A methionine sat near the end of a target helix, its greasy side chain within a binder's reach and its backbone free to form hydrogen bonds. It belonged to a four helix bundle protein, at a site that mixed hydrophobic residues with positively charged arginines. All structures here were modelled, so every effect on binding is a prediction, not a measurement.

The target's sequence: MKIALTLSRDQAEVLARATFIGQPLFNNREQRVLYSIMREVTIKATRFYMGFATQKQRRFWLKLYEADMLEKFLGYILTMEHYGQYERQTLLQITYAINEQLA

The starting design, a 65-residue minibinder: QRLFYGPLQLIAEEDDLDDMKPFLDAVDPKNLSPKDRKIQAEAKKMAAEGKSAREIWAYVDRAKQ

The two are predicted to dock like this:
């Protein structure tokens, strides 16, 4: 099963920037494993954004485990970071779209 | 710039040429400055020559200065 998100260039940029975190200080093994998975998602989201040409929208495809991890990660950073209205709404819409498809 | 160089550094840390090639190929040059387009082109050439992801990042890191 794959999850599809339809994103504009600006939405893809918001996602790429939100998922591209600096290297965190690891507290335990679970955090190292989660970071390893998020590294894959970060690379995929950034590649997706950087590949926009003239399209108004593109479909961003995620495998089941990538989508689950992204939903959890976005839920976390939305409580920890301050975003402008557009950015916050974009990240929430992505989270909801993933949850709708996985529920 | 962060969205171009950051992922290359992450990929190079694991010496993962199989992730570096698709990333370099997917980046549209229109999203890059003229300097960064030259770096992309040389990095793609190095990947096609079979250079490691760490060797490619070493070039990129030096060239981006």
């Amino acid at each position: 099963m794959k999850i599809a998100l339809t994103l504009s260039r600006d939405q893809a940029e918001v996602l790429a920037r939100a998922t591209f975190i600096g290297q965190p200080l690891f507290n335990n093994r679970e955090q190292r494993v989660l970071y390893s998975i998020m590294r894959e998602v970060t690379i995929k989201a950034t590649r997706f954004y950087m590949g926009f040409a003239t399209q108004k929208q593109r479909r961003f495809w995620l495998k089941l485990y990538e989508a689950d991890m992204l939903e959890k990660f976005l839920g976390y950073i939305l409580t920890m970071e301050h975003y402008g209205q557009y950015e916050r709404q974009t990240l929430l819409q992505i989270t909801y779209a993933i949850n709708e498809q996985l529920a | 710039q962060r969205l171009f160089y950051g992922p290359l550094q992450l990929i190079a840390e694991e010496d993962d040429l199989d992730d570096m090639k698709p990333f370099l190929d997917a980046v549209d040059p229109k999203n890059l400055s003229p300097k960064d387009r030259k770096i992309q082109a040389e990095a793609k050439k190095m990947a096609a020559e079979g250079k490691s992801a760490r060797e490619i990042w070493a070039y990129v890191d030096r060239a981006k200065q």

The binder's first helix laid Leu3, Pro7, Leu10 and Ile11 across a target surface that included Ala16, Phe20, Ile43 and Thr46. Its second helix covered target Arg47, and the following loop met that methionine, Met50. Each new design was made from the best so far, the working design, and ranked against it.

The first design combined Phe23Gln with Asn31Tyr, and it ranked worse. Phe23, in the second helix, had rested against target Thr46 and Arg47, while Asn31, in the loop, had hydrogen-bonded to target Arg9 and the backbone of Met50 and Phe52. The variant could not be placed reliably, and either change may have been responsible.

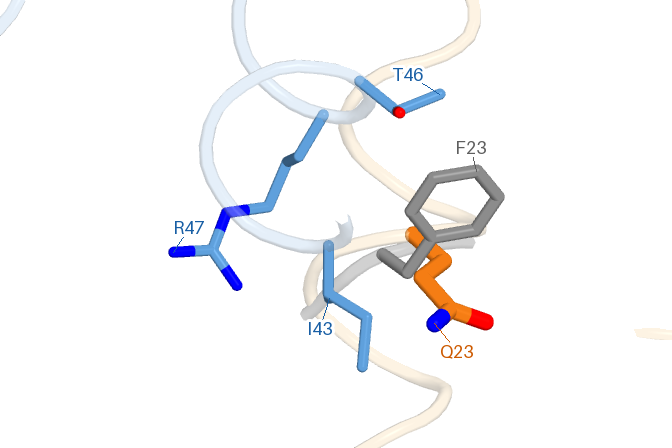
Phe23Gln overlaid on the earlier pose, with the old side chain gray, the new one orange, and target Ile43, Thr46 and Arg47 blue. Dashes in these pictures mark polar contacts in a single prediction; the text follows the consensus of the predictions, so the two can differ.

Pro22Glu came next, and its predicted effect was strongly positive. The proline, in the second helix, had only grazed target Arg47. Glutamate lay against that arginine and formed a salt bridge, and binder Asp19 gained a bridge to it too. Pairing opposite charges probably drove the gain, though removing a proline may also have steadied the helix. This became the working design.

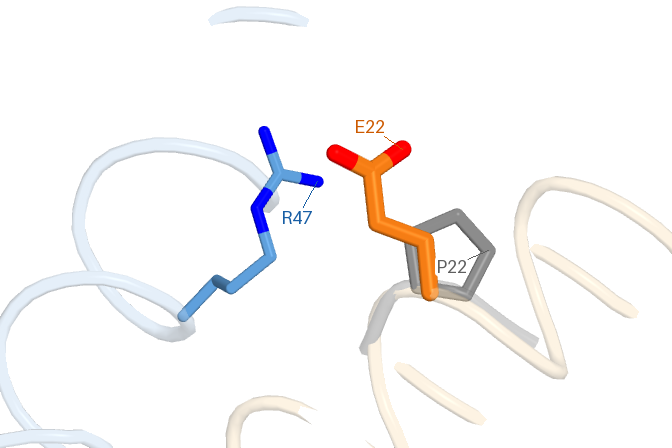
Pro22Glu beside target Arg47.

With Leu3Phe and Ile11Trp, the modelled interface deteriorated sharply. Leu3 had nestled among target Ala16, Arg17, Thr46 and Tyr49, and Ile11 had leaned on Ile43. The aromatic replacements may have been too bulky for those spaces, but there was no dependable pose in which to check.

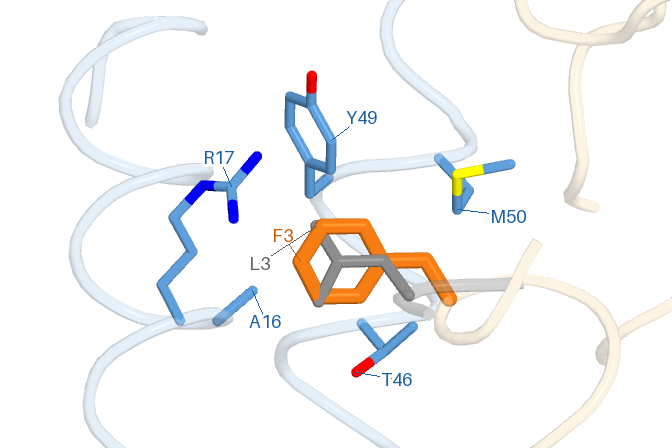
Leu3Phe among target Ala16, Arg17, Thr46, Tyr49 and Met50.

Glu14Asp together with Asp19Leu was predicted to be harmful. In the first helix, Asp14 turned a faint contact with target Arg39 into a salt bridge. In the second, Leu19 gave up the bridge to Arg47 and scarcely reached Ile43. That loss may have outweighed the gain, a reminder to judge a new salt bridge alongside everything else that moved.

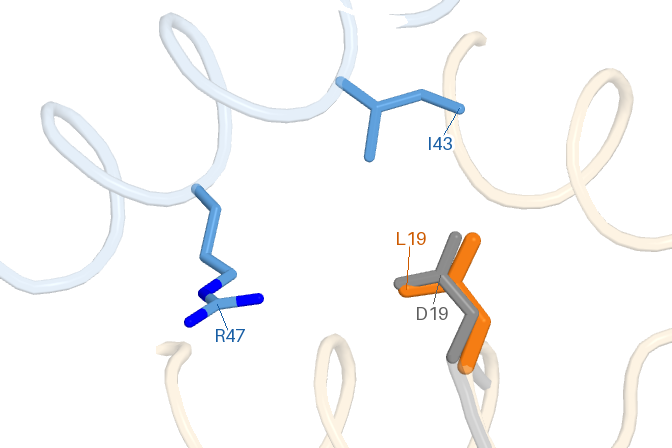
Asp19Leu near target Ile43 and Arg47.

A design carrying Glu14His, Asp28Ser and Leu32Arg ranked far worse. Locally, each change looked reasonable: His14 hydrogen-bonded to target Arg39, Ser28 kept a backbone bond to Met50 and touched Gly51, and Arg32 settled against Met50. Binder Phe4 and Lys30 also gained packing. However, Asp19 lost its bridge to target Arg47, and Asn31 lost its bonds to Arg9 and the Met50 backbone. The added packing apparently could not replace those polar links.

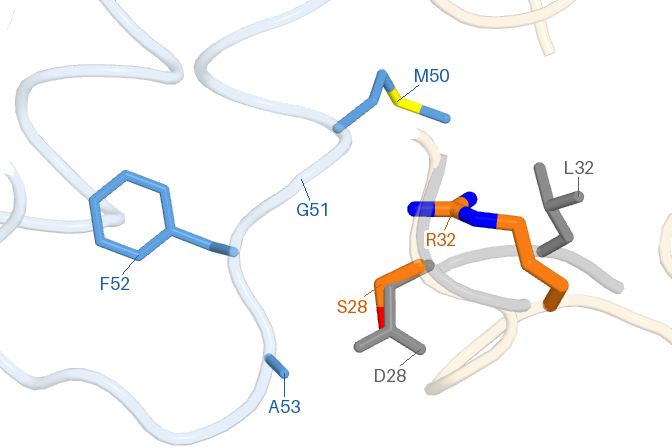
Asp28Ser and Leu32Arg beside target Met50, Gly51, Phe52 and Ala53.

Phe23Tyr, Val27Leu and Asn31Leu together gave much lower predicted affinity, with no trustworthy pose. Leucine lacks the amide through which Asn31 had bonded to target Arg9 and the nearby backbone, making it a natural suspect. Still, the new hydroxyl near target Thr46 and Arg47, or the larger residue where Val27 had met Met50, could also have contributed.

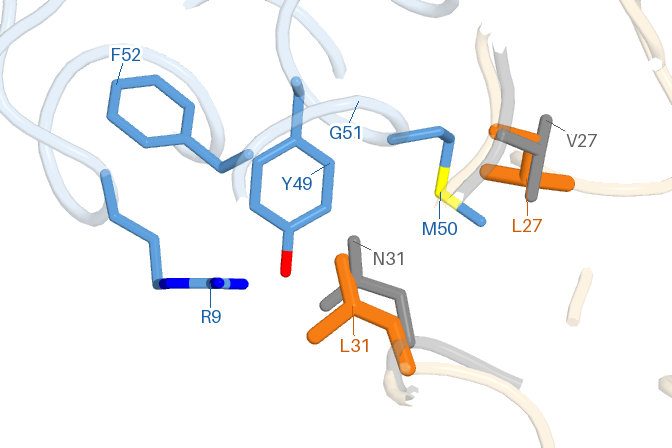
Asn31Leu and Val27Leu overlaid on the earlier pose, with target Arg9 and Tyr49 through Phe52.

Leu10Gln, a single change in the first helix, had a strongly negative predicted effect. Leucine had touched target Phe20, Arg39 and Ile43, with a backbone hydrogen bond to Arg39. Glutamine kept only the packing against Arg39, and the bridge from binder Asp19 to target Arg47 disappeared too. The two side chains are similar in size, so the position probably needed hydrophobic character.

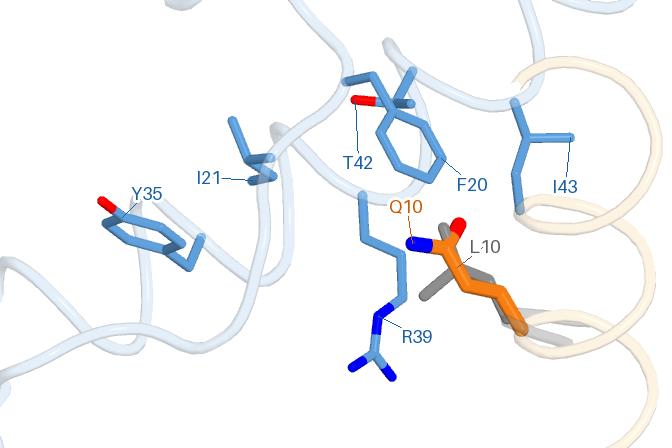
Leu10Gln among target residues including Phe20, Arg39 and Ile43.

In the loop, Leu32Phe was predicted to be very harmful. Leu32 had only brushed target Met50, yet the phenylalanine variant had no reliable placement on the target. So slight a contact did not explain so large an effect.

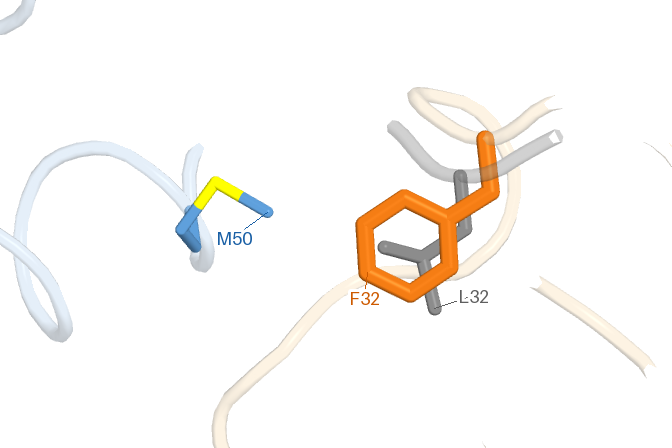
Leu32Phe next to target Met50.

Pairing Phe4Pro with Glu22Lys made the modelled interface deteriorate badly, leaving the pose uncertain. Lysine put a positive charge where glutamate had paired with target Arg47, inviting repulsion. Phe4 had made little contact with target Met50, but proline lacks a backbone amide hydrogen and could have disturbed the first helix. The two explanations could not be separated.

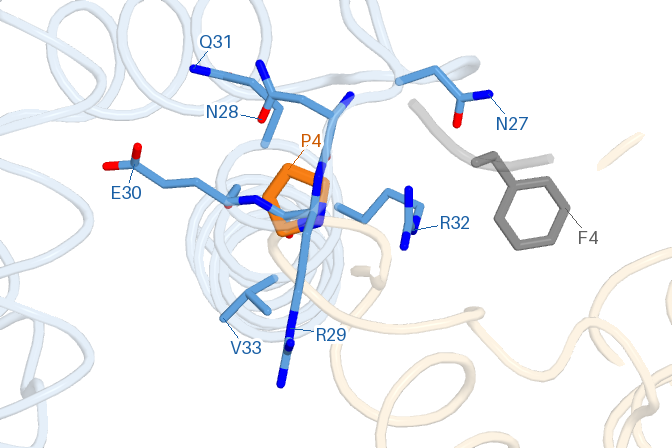
Phe4Pro overlaid on the earlier pose, with target Asn27 through Val33 drawn.

Asp19Glu and Asp28Asn gave higher predicted affinity. The longer Glu19 switched its salt bridge from target Arg47 to Arg39, though this brought it near the like charge of target Glu40. In the loop, Asn28 preserved the backbone-to-backbone bond with Met50, added packing against Gly51 and hydrogen-bonded to the Phe52 backbone. Unlike aspartate, asparagine has a side chain that can donate to a backbone carbonyl, which may have helped. Neither change was tested alone, and both entered the working design.

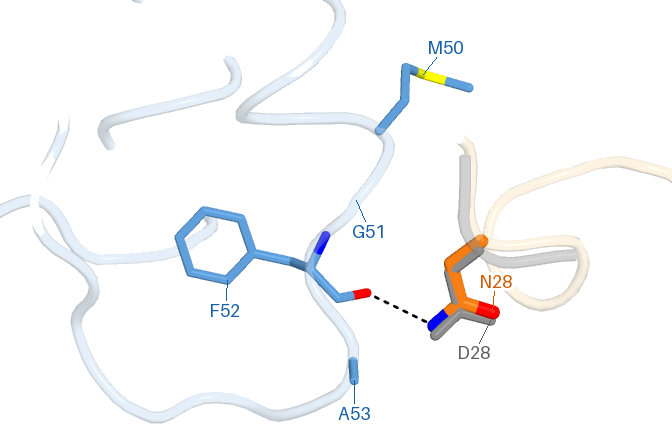
Asp28Asn alongside target Met50, Gly51, Phe52 and Ala53.

The Phe4Leu design ranked worse. Leucine actually made fuller contact with target Met50 than phenylalanine had, so the contacts did not account for the result.

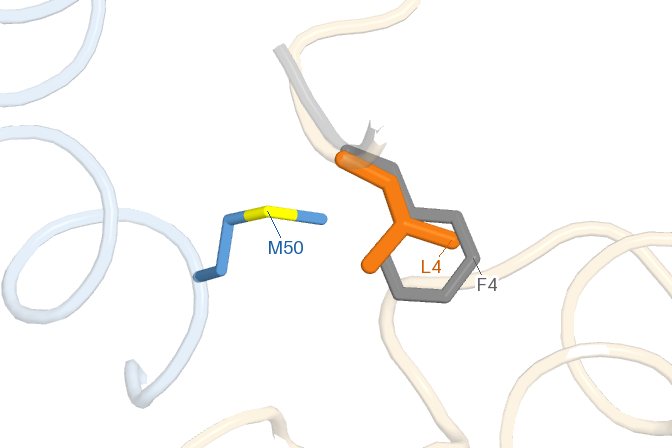
Phe4Leu beside target Met50.

Glu19Gln with Val27Ile was predicted to be harmless, ranking about the same. Gln19 traded the salt bridge with target Arg39 for a hydrogen bond to Glu40, perhaps giving up an attraction and a repulsion at once. Ile27 rested on target Met50 as valine had, and binder Phe4 gained contact there. The working design stayed as it was.

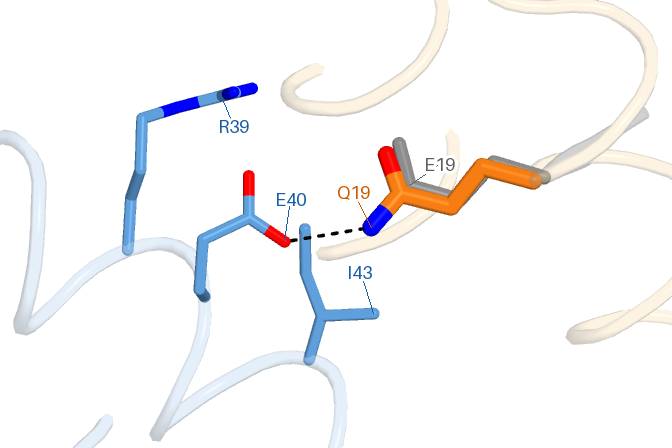
Glu19Gln near target Arg39, Glu40 and Ile43.

The next design brought Gln1Ser, Pro7Lys and Leu10Met, and the modelled interface improved. Position 1 made no lasting target contact before or after. Pro7 had touched only target Thr46, whereas Lys7 stretched across Thr42, Ile43 and Thr46, presumably using the hydrocarbon part of its long side chain. Met10 kept the backbone bond to target Arg39 and lay against Arg39, Thr42 and Ile43, where leucine in the working design had packed only against Ile43. Binder Phe4 and Glu14 also gained packing, against Met50 and Arg39 respectively. A closer fit of the first helix seemed the likely reason, and all three changes were carried forward.

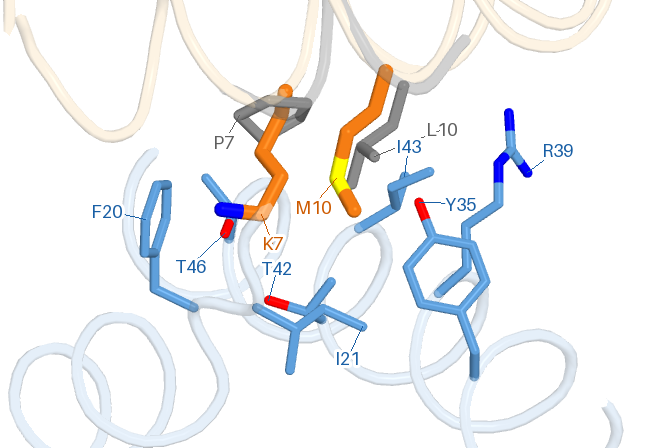
Leu10Met and Pro7Lys facing target residues including Arg39, Thr42, Ile43 and Thr46.

Ile11Glu sent predicted affinity much lower. Isoleucine had formed a hydrophobic contact with target Ile43, and the variant found no convincing pose. Pressing a carboxylate against such a surface would strip away its water with little in return, a plausible cause of the drop.

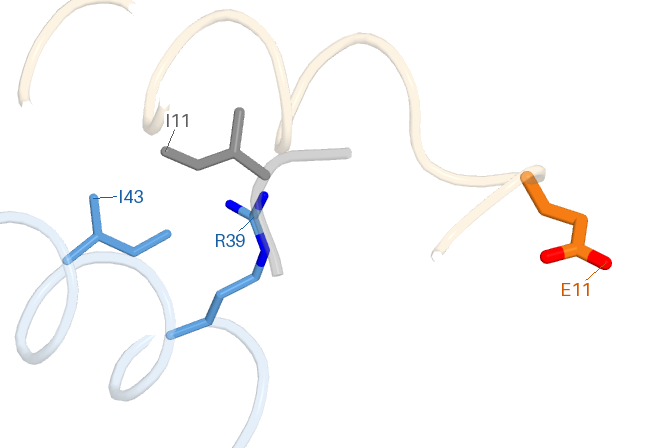
Ile11Glu overlaid on the earlier pose near target Arg39 and Ile43.

For Arg2Ile, the predicted effect was about neutral. Arg2 had hydrogen-bonded to the backbone of target Phe20 in the starting design, but by now had no consistent partner. Isoleucine only skimmed Arg17 and Phe20, and binder Lys7 picked up a hydrogen bond to target Thr42. The change was not kept.

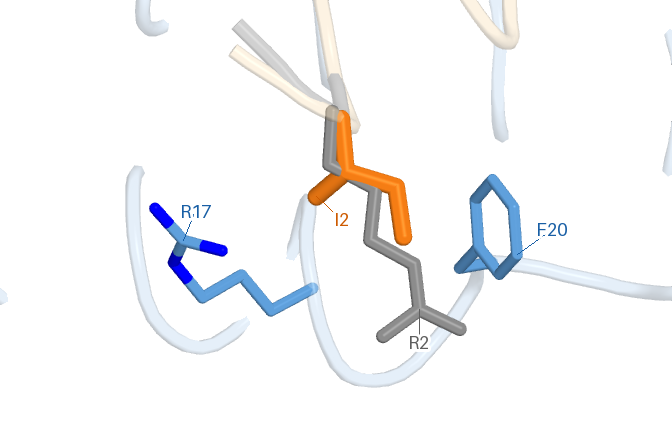
Arg2Ile beside target Arg17 and Phe20.

Leu3Gln combined with Glu19Tyr ranked far worse, and its pose was unreliable. The first change put a polar amide where leucine had fitted against target Ala16, Arg17 and Tyr49. The second replaced the partner of target Arg39 with a bulky ring. An earlier design had tolerated losing that charge, so polarity at position 3 or bulk at position 19 seemed likelier causes.

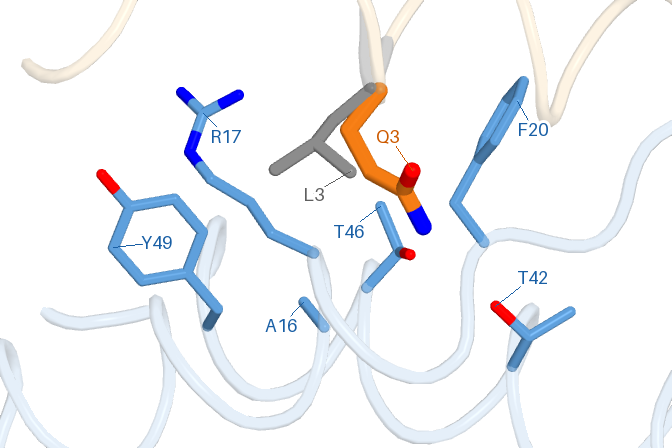
Leu3Gln overlaid on the earlier pose among target residues including Ala16, Arg17 and Tyr49.

Ile11Leu had a negative predicted effect. Both side chains lay against target Ile43, so the contacts offered no explanation. Isoleucine branches closer to the backbone than leucine does, and that shape may have fitted better.

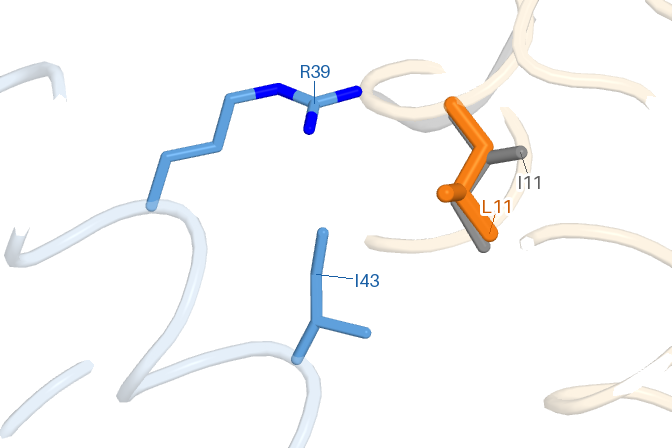
Ile11Leu near target Arg39 and Ile43.

The best design overall therefore carried Gln1Ser, Pro7Lys, Leu10Met, Asp19Glu, Pro22Glu and Asp28Asn. It ranked far better than the start, and its interface was predicted with confidence.

Its sequence: SRLFYGKLQMIAEEDDLDEMKEFLDAVNPKNLSPKDRKIQAEAKKMAAEGKSAREIWAYVDRAKQ

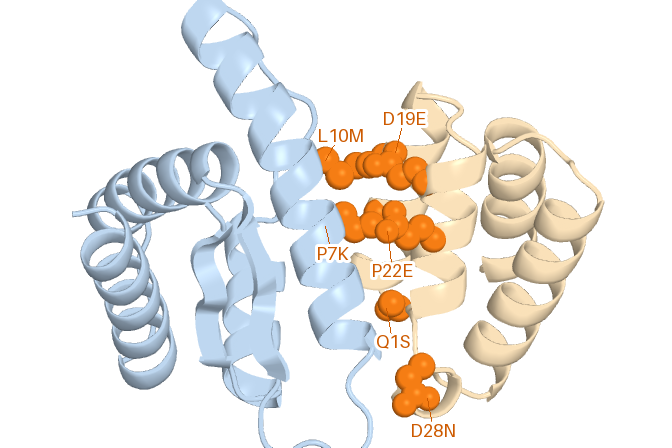
The final complex, with the target pale blue, the binder pale orange and the side chains that differ from the start as orange spheres.

Along the binder's first helix, the predictions favored well-fitted hydrophobic side chains: Leu3 against target Ala16, Arg17 and Tyr49, Phe4 against Met50, and Met10 and Ile11 around Ile43, with the long Lys7 lying across Thr42 and Thr46. In the second helix, they favored an acid at position 22 facing target Arg47, the clearest gain from a single change, with Phe23 and Ala26 packed alongside. Glu19 reached target Arg39, although a design with glutamine there did about as well. In the loop, they favored Val27 or a similar residue on target Met50, with asparagines at positions 28 and 31 bonding to the target backbone at Met50 and Phe52, and Asn31 also reaching Arg9.

The changes to avoid were a polar or charged side chain at position 10 or 11, leucine at position 4 or 11, and phenylalanine at position 32. Designs that replaced Leu3, Phe23 or Asn31, or reversed the charge at position 22, also ranked worse, though always with other changes present. Overall, the modelled target preferred a binder that covered its hydrophobic patches snugly, met Arg47 with a negative charge and offered small amides to the backbone around Met50.